Substitutions in a minibinder designed against a VapC family toxin

The target was a type II toxin-antitoxin system VapC family toxin from a candidate division WOR-3 bacterium.

Target sequence: MATEPAPLLYIETSVFGFCFDEEPRNVLRRESALTLLRQMRLGILDGGTSPVTYHEFEGAAEPLRSRLLELLNDVRILPADDEEVERLAQVYLREGIVPSKFADDARHVAYATICGAGVLVSLNLRHLANEWTERKVAAVNQRERYGILHIRTPEEVLSYEG

Starting binder sequence: EVEFFRSDDDYELLVKVSPNKNTVLRFSLDGDDDYMIRIFFLRLKGKLYVVVRFSDEDGDYEEVEFELDDDGDFSYVRIYIDEDGDLYVKLER

Predicted complex (target, then binder):
């Protein structure tokens, strides 16, 4: 196949969380997250998440935890080798792509990489969806001989040409 | 095409844009890639938006968004960053 297929999207925890964020300044982010998930449900966009997201939601307080878990019922789990994900996550942590106390952020990046996603979708602008983290991830992925992973917000994904 | 203007601690950029293209700019005040500006267009619920995101290497960011009435009749985004680091954005023809 000479042409590149549409990218597989890996959706991490913050995107689901913003679906319930009612702060007025976050309205475009919330609506974009909801629209992205709807387009995945309709088959317009192809993607999923991972058990890392479920683990993070188990730590949320009720009633939010139940609402988040119900939202995940419509989102598939992308297959990946858990041992390889953890190994790569530890490489990312050693390389400092995210602070060590945010290990689940590193696991999201590793999972997205191992499952073959082209894009990690995130609203975690501080640690994930920024140019500096993306460049650090790209350097590690190249050195470790993994594929290219872009990190984008739902707004940026929806801004792609159809 | 980018035009960069500097006056003491203030910075001004004039960036040529197109409604169907995303723009990413990297610049530094002292020779490193310390800052990022992303300009992208988003059609959502039948409305068109332009989003300008200014961010730094520490993960801090500012974002300004404009809802456009029609297809928008502008070719440039003027970005002003004052001495306090505050971001001001204007659409120009």
């Amino acid at each position: 196949m000479a042409t590149e297929p549409a990218p597989l999207l890996y959706i991490e925890t913050s995107v689901f969380g913003f679906c319930f964020d009612e702060e007025p300044r976050n309205v475009l982010r919330r609506e974009s997250a909801l629209t992205l998930l709807r387009q995945m449900r309709l088959g317009i966009l192809d993607g999923g998440t991972s058990p890392v997201t479920y683990h993070e939601f188990e730590g949320a307080a009720e009633p939010l935890r139940s609402r988040l878990l119900e939202l995940l019922n419509d989102v598939r789990i992308l297959p990946a080798d858990d041992e390889e994900v953890e190994r790569l996550a530890q490489v990312y942590l050693r390389e400092g792509i995210v602070p060590s106390k945010f290990a689940d952020d590193a696991r999201h990046v590793a999972y997205a990489t191992i499952c073959g996603a082209g894009v990690l979708v995130s609203l975690n602008l501080r640690h994930l969806a920024n140019e500096w983290t993306e460049r650090k991830v790209a350097a590690v992925n190249q050195r470790e001989r993994y594929g290219i992973l872009h990190i984008r917000t739902p707004e940026e994904v929806l801004s792609y040409e159809g | 095409e980018v035009e960069f203007f500097r006056s003491d601690d203030d910075y001004e950029l004039l960036v040529k844009v197109s409604p169907n293209k995303n723009t990413v700019l990297r610049f530094s005040l002292d020779g490193d890639d310390d800052y990022m500006i992303r300009i992208f267009f988003l059609r959502l619920k039948g409305k068109l938006y332009v989003v300008v995101r200014f961010s730094d290497e520490d993960g801090d960011y500012e974002e300004v968004e404009f809802e456009l009435d029609d297809d928008g009749d502008f070719s440039y985004v003027r970005i002003y960053i004052d001495e306090d680091g505050d971001l001001y954005v204007k659409l120009e023809r």

All structures and changes in binding described here were computed, not measured.

The first mutant, Tyr49→Arg, scored below the starting design, which remained the current lead. Tyr49, on the binder's fifth strand, had packed against the target's helical Leu28, whereas the mutant could not be placed reliably on the target. A charged side chain was probably a poorer partner for leucine than an aromatic ring.

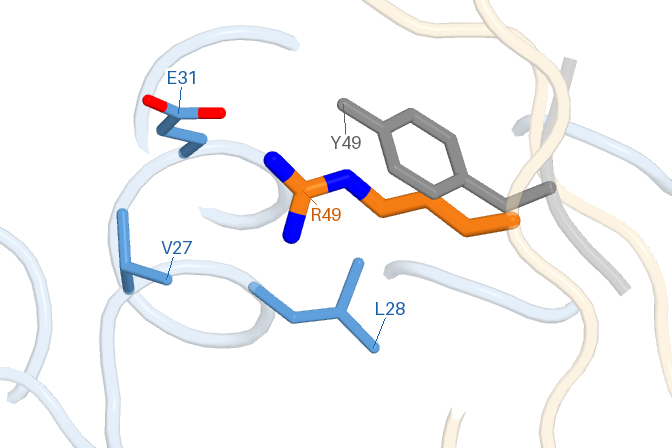
Binder Tyr49→Arg near target Val27, Leu28 and Glu31, with the old side chain gray, the new one orange and target residues blue, as in all close-ups. These views use one predicted model apiece and draw its polar contacts as dashes; the text goes by what most predictions agree on, which may be fewer bonds.

Asp56→Asn together with Asp60→Glu came out level with the current lead in the prediction and was not kept. Binder position 56 only grazed target Trp132 in either form. On the sixth strand, Asp60 had formed a salt bridge with target Arg126, which the longer glutamate hardly reached, while binder Arg26 gained contact with target Arg135. The bridge therefore seemed dispensable in this combination.

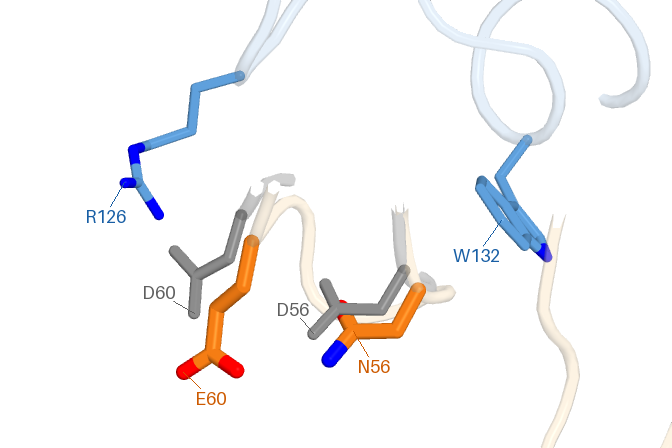
Binder Asp56→Asn and Asp60→Glu, with target Arg126 and Trp132.

Phe5→Glu also left the score essentially unchanged and was set aside. Neither side chain at this position on the binder's first strand made lasting contact with the target, which probably explained why so sharp a change in chemistry mattered so little.

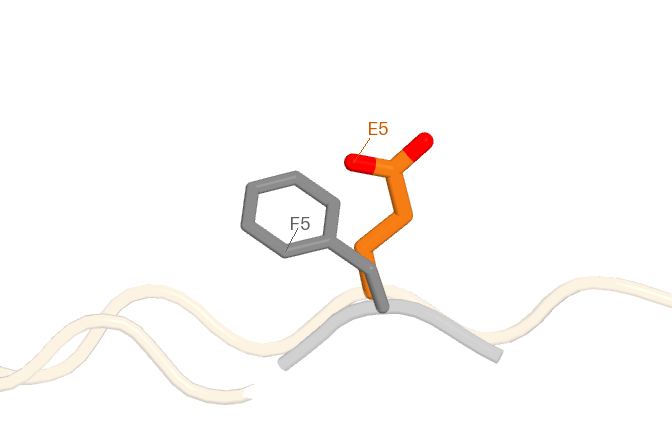
Binder Phe5→Glu, with no target residue near enough to be drawn.

A mutant combining the loop substitutions Asn22→Tyr and Glu57→Asp scored about the same as the current lead and did not replace it. Asn22 had hydrogen-bonded to target Ser159; tyrosine instead hydrogen-bonded to Glu156 and packed against both Glu156 and Tyr160 in the same helix. Binder position 57 rested on target Trp132 with either acid. The broader contact of the tyrosine thus brought no net predicted benefit in this pair.

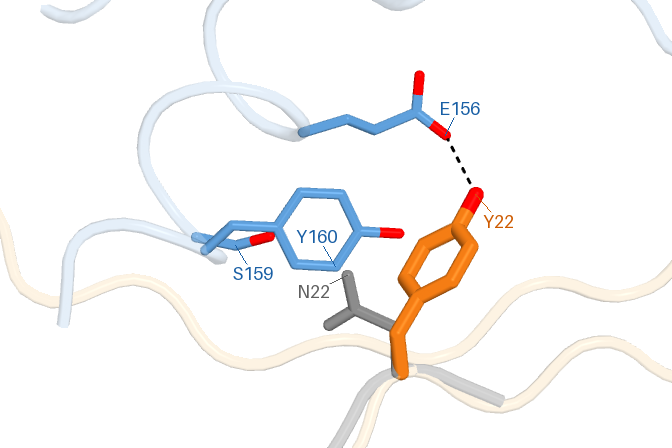
Binder Asn22→Tyr, with target Glu156, Ser159 and Tyr160.

Leu42→Gln with Lys45→Arg was inferior by the score and was discarded. Leu42, on the binder's fourth strand, had lain against target Leu28, Glu155 and Leu158, and Lys45 in the following loop had formed a salt bridge with target Glu31. The mutant gave no dependable model of the complex. Since arginine preserved the positive charge, a polar amide among the leucines was the likelier cause, although the substitutions were not tested separately.

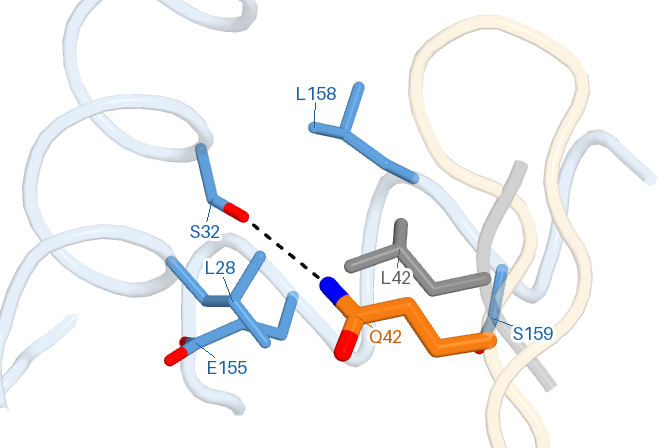
Binder Leu42→Gln, with target Leu28, Ser32, Glu155, Leu158 and Ser159.

Asn22→Met came out ahead in the prediction and became the current lead. The binder loop gave up its hydrogen bond to target Ser159, and methionine made only marginal contact with Glu156. The hydrogen bond was evidently not required, but the contacts did not account for the gain, particularly as tyrosine had touched the target more extensively in a mutant that showed none.

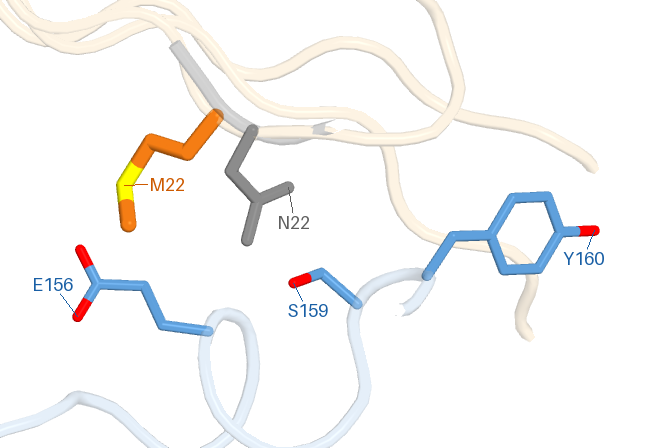
Binder Asn22→Met, with target Glu156, Ser159 and Tyr160.

On this new background, Tyr35→Lys was indistinguishable from the current lead by the score and was not retained. Both side chains, on the fourth strand, merely brushed target Trp132, suggesting a peripheral position with little preference between a ring and a charge. Elsewhere, binder Met22 settled against target Glu156.

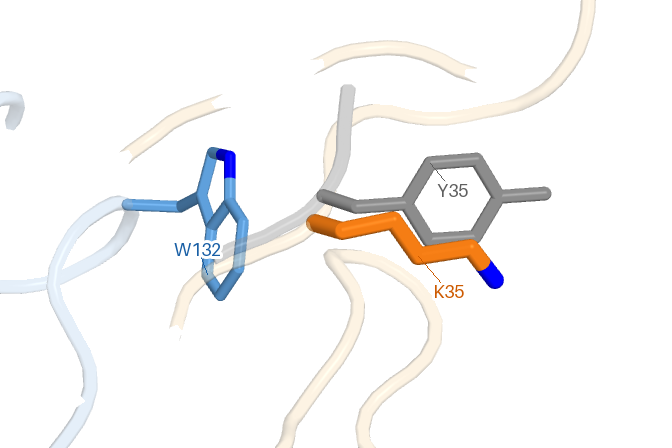
Binder Tyr35→Lys, with target Trp132.

The mutant Phe40→Glu scored far below the current lead and was rejected. From the middle of the fourth strand, Phe40 had packed against target Glu155 and Glu156; with glutamate, no convincing bound arrangement emerged. An aromatic ring can lie along the aliphatic parts of acidic side chains, whereas the substitution removed that surface and probably added charge repulsion.

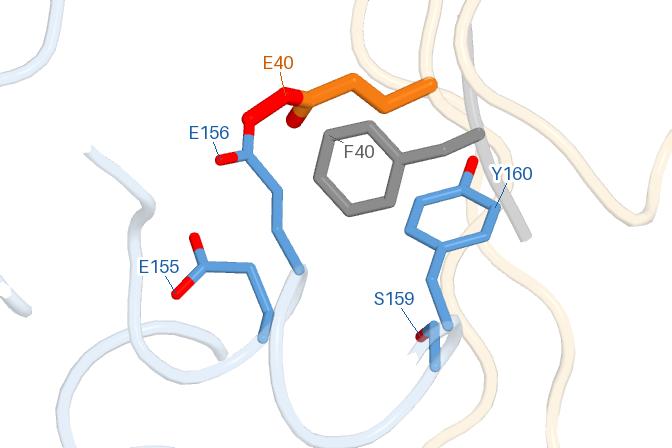
Binder Phe40→Glu, with target Glu155, Glu156, Ser159 and Tyr160.

Asp34→Glu combined with Arg38→Asp came out far behind in the prediction and was dropped. On the same strand, Asp34 had rested against target Trp132, while Arg38 had packed against and formed salt bridges with target Glu131 and Glu156, despite the nearby Arg152. The mutant's position on the target was uncertain. Reversing the charge between these glutamates plausibly turned attraction into repulsion, but a cost from lengthening residue 34 could not be excluded.

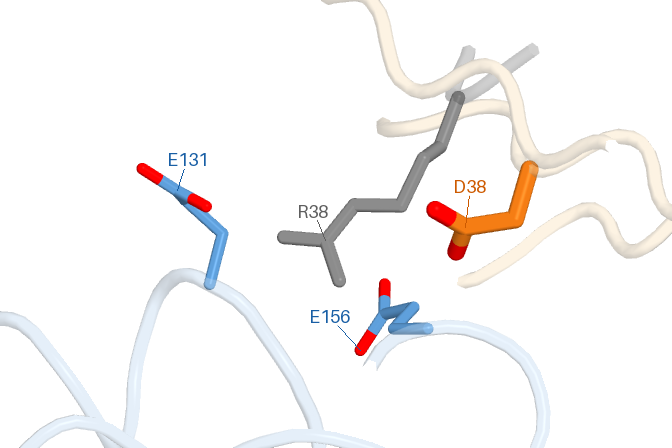
Binder Arg38→Asp, with target Glu131 and Glu156.

With Leu42→Val, the score stayed about where it was, and leucine was kept. The shorter valine still packed against target Glu155 but no longer against Leu28 or Leu158, and binder Arg26 picked up contact with target Arg135. The full reach of leucine appeared unnecessary, at least when its replacement was also nonpolar.

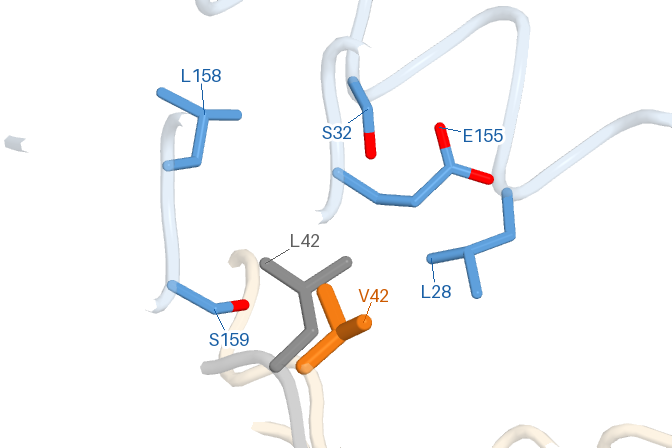
Binder Leu42→Val, with target Leu28, Ser32, Glu155, Leu158 and Ser159.

Glu65→Phe tied with the current lead in the prediction and was not adopted. Glu65, on the sixth strand, had packed against target Leu28 while lying near the like-charged Glu155. Phenylalanine removed that charge and contacted Leu28, Arg29 and Glu155. Binder Met22, Phe40 and Arg53 gained contacts with target Glu156, Ser159 and Thr153, respectively, but Leu42 lost its packing on target Leu28 and Arg53 its packing on Leu125. These gains and losses may have cancelled.

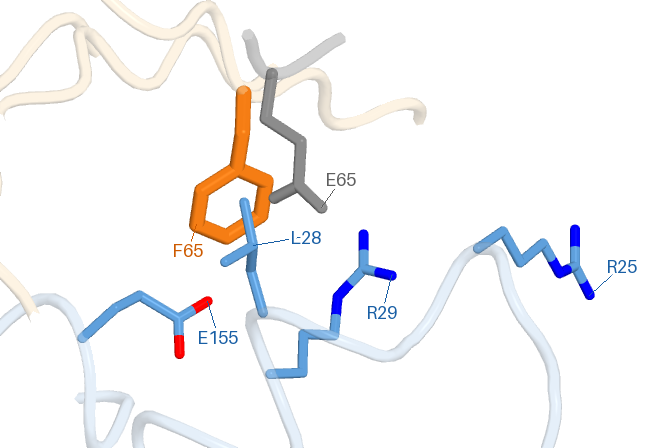
Binder Glu65→Phe, with target Arg25, Leu28, Arg29 and Glu155.

The pair Leu42→Met and Glu65→Val scored below the current lead and was abandoned. Both original residues had touched target Leu28, and the mutant yielded no trustworthy complex from which to read new contacts. Altering both may have disturbed the packing around that leucine, or flexible methionine may have fitted less well than branched leucine or valine; this mutant could not distinguish the possibilities.

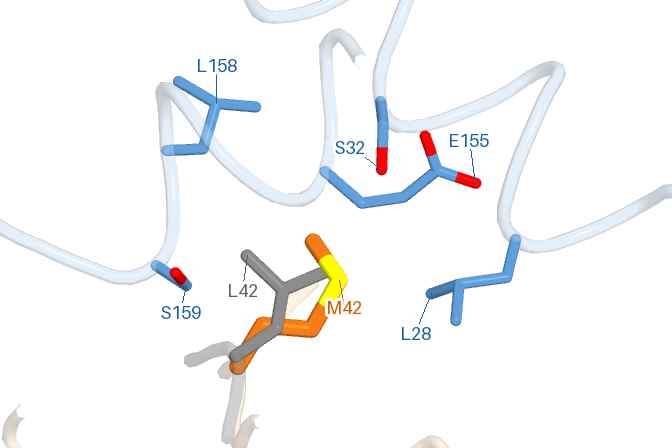
Binder Leu42→Met, with target Leu28, Ser32, Glu155, Leu158 and Ser159.

Leu44→Tyr with Glu57→Asn proved far inferior by the score and was not carried forward. Leu44, toward the end of the fourth strand, had fitted against the target helix at Glu31 and Thr35, and Glu57 had lain on target Trp132. No binding mode was predicted with confidence. Tyrosine may have been too bulky for the helix surface, though loss of the charge at position 57, which the earlier aspartate had preserved, could also have contributed.

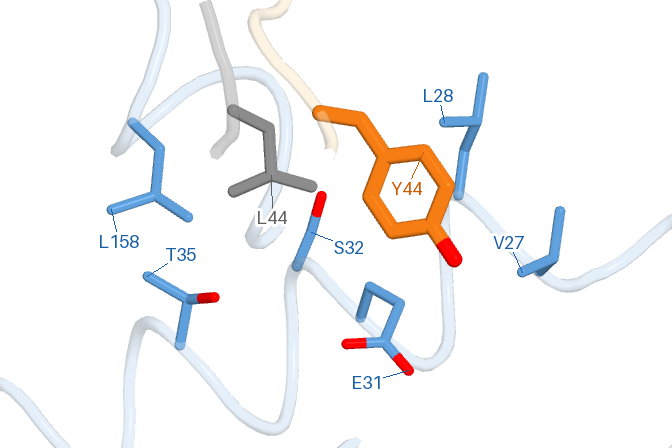
Binder Leu44→Tyr, with target Val27, Leu28, Glu31, Ser32, Thr35 and Leu158.

Met36→Phe together with Glu65→Val scored far above the current lead and took its place. Met36, on the fourth strand, had packed against target Glu131 and Trp132; phenylalanine kept these contacts and extended to Arg135. Val65 scarcely touched target Leu28 but removed a negative charge near Glu155, and binder Glu63 also ceased to lie close to that glutamate. Binder Asp56 gained a backbone hydrogen bond with Trp132, although Arg53 approached the like-charged target Arg29. An aromatic ring suits both tryptophan and arginine neighbours, making Phe36 a plausible source of the gain, especially as Val65 had already appeared in a lower-scoring pair. Neither substitution was tested alone, however, and both were kept.

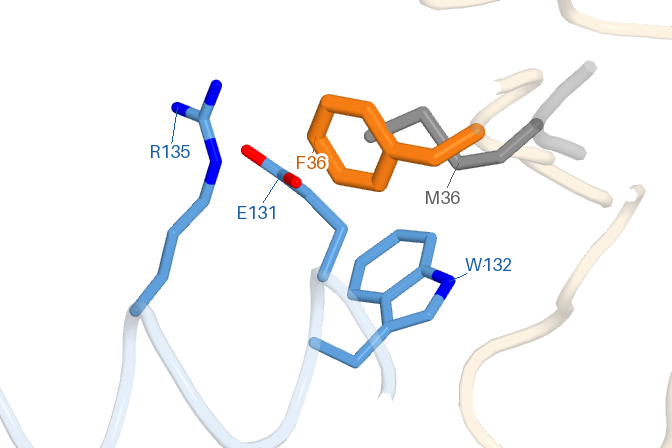
Binder Met36→Phe, with target Glu131, Trp132 and Arg135.

Phe41→Arg was superior by the score, and this mutant became the current lead. Either residue at this fourth-strand position made only glancing contact with target Ser159, so direct contacts did not explain the result. Nearby, binder Arg38 packed against target Glu156 and moved clear of Arg152, Lys45 packed against Glu31, and Leu42 exchanged target Leu28 for Ser159. The substitution may have shifted the strand subtly or improved the overall charge match with this acidic surface.

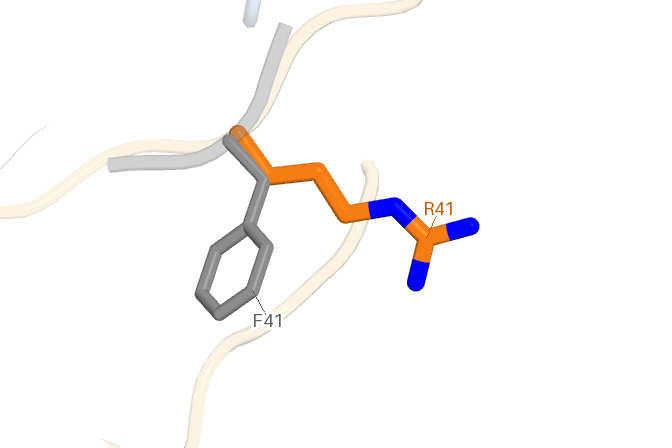
Binder Phe41→Arg, with no target residue close enough to be shown.

The mutant Asp34→Leu came out far behind the current lead in the prediction and was discarded. Leucine packed against target Trp132 just as aspartate had, while binder Met22 and Arg38 both drew near target Arg152, the latter bringing like charges together. These changes hardly explained so large a loss. Aspartate may have helped shape the start of the fourth strand, an idea compatible with the poor score of the earlier pair containing Glu34.

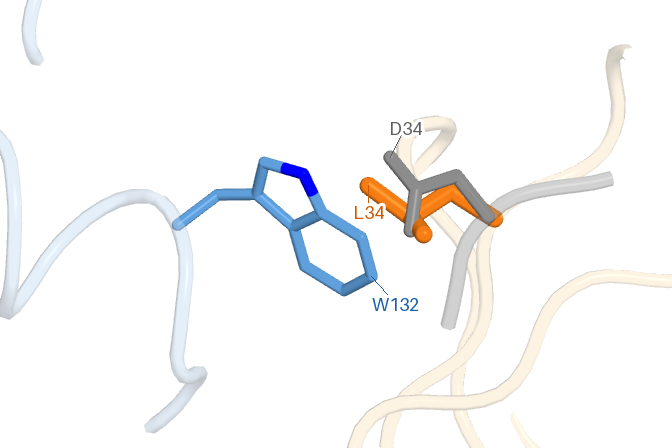
Binder Asp34→Leu, with target Trp132.

The best design overall carried Asn22→Met, Met36→Phe, Phe41→Arg and Glu65→Val. It scored far above the starting design, and its interface was predicted with confidence.

Final binder sequence: EVEFFRSDDDYELLVKVSPNKMTVLRFSLDGDDDYFIRIFRLRLKGKLYVVVRFSDEDGDYEEVVFELDDDGDFSYVRIYIDEDGDLYVKLER

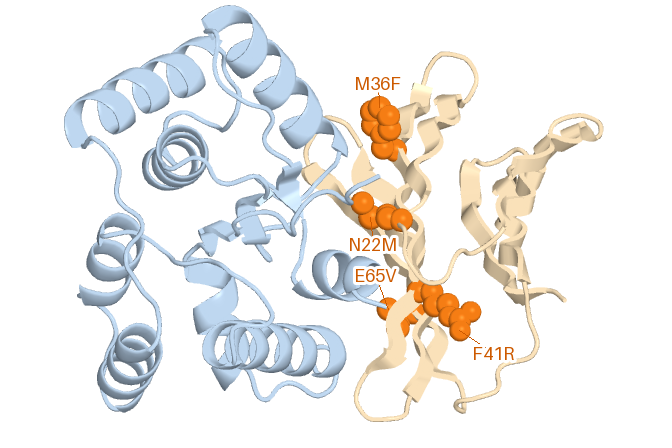
The whole final complex, with the target pale blue, the binder pale orange and the side chains that differ from the start shown as orange spheres.

Taken together, the predictions favored a binder whose fourth strand laid nonpolar and basic side chains across the target's largely acidic helices. They favored aromatic residues at binder position 36, against target Glu131, Trp132 and Arg135, and at position 40, against Glu155, Glu156 and Ser159. Between them, Arg38 formed salt bridges with target Glu131, Glu134 and Glu156, and from the next strand Arg53 paired with Glu155 and Glu156. Toward the target helix bearing Leu28 and Glu31, the preferred binder residues were leucine or valine at 42, leucine at 44, lysine at 45 and tyrosine at 49. Aspartate at 34, methionine at 22, arginine at 41 and valine at 65 completed the favored set, although the evidence at 36, 38, 44, 45 and 65 rested largely on paired substitutions.

The predictions argued against an acid at binder position 40, arginine at 49 and leucine at 34 and, less certainly, against an acid at 38, glutamine or methionine at 42 and a bulky ring at 44. Positions 5 and 35 tolerated the substitutions tried, and additional contacts did not by themselves ensure stronger predicted binding.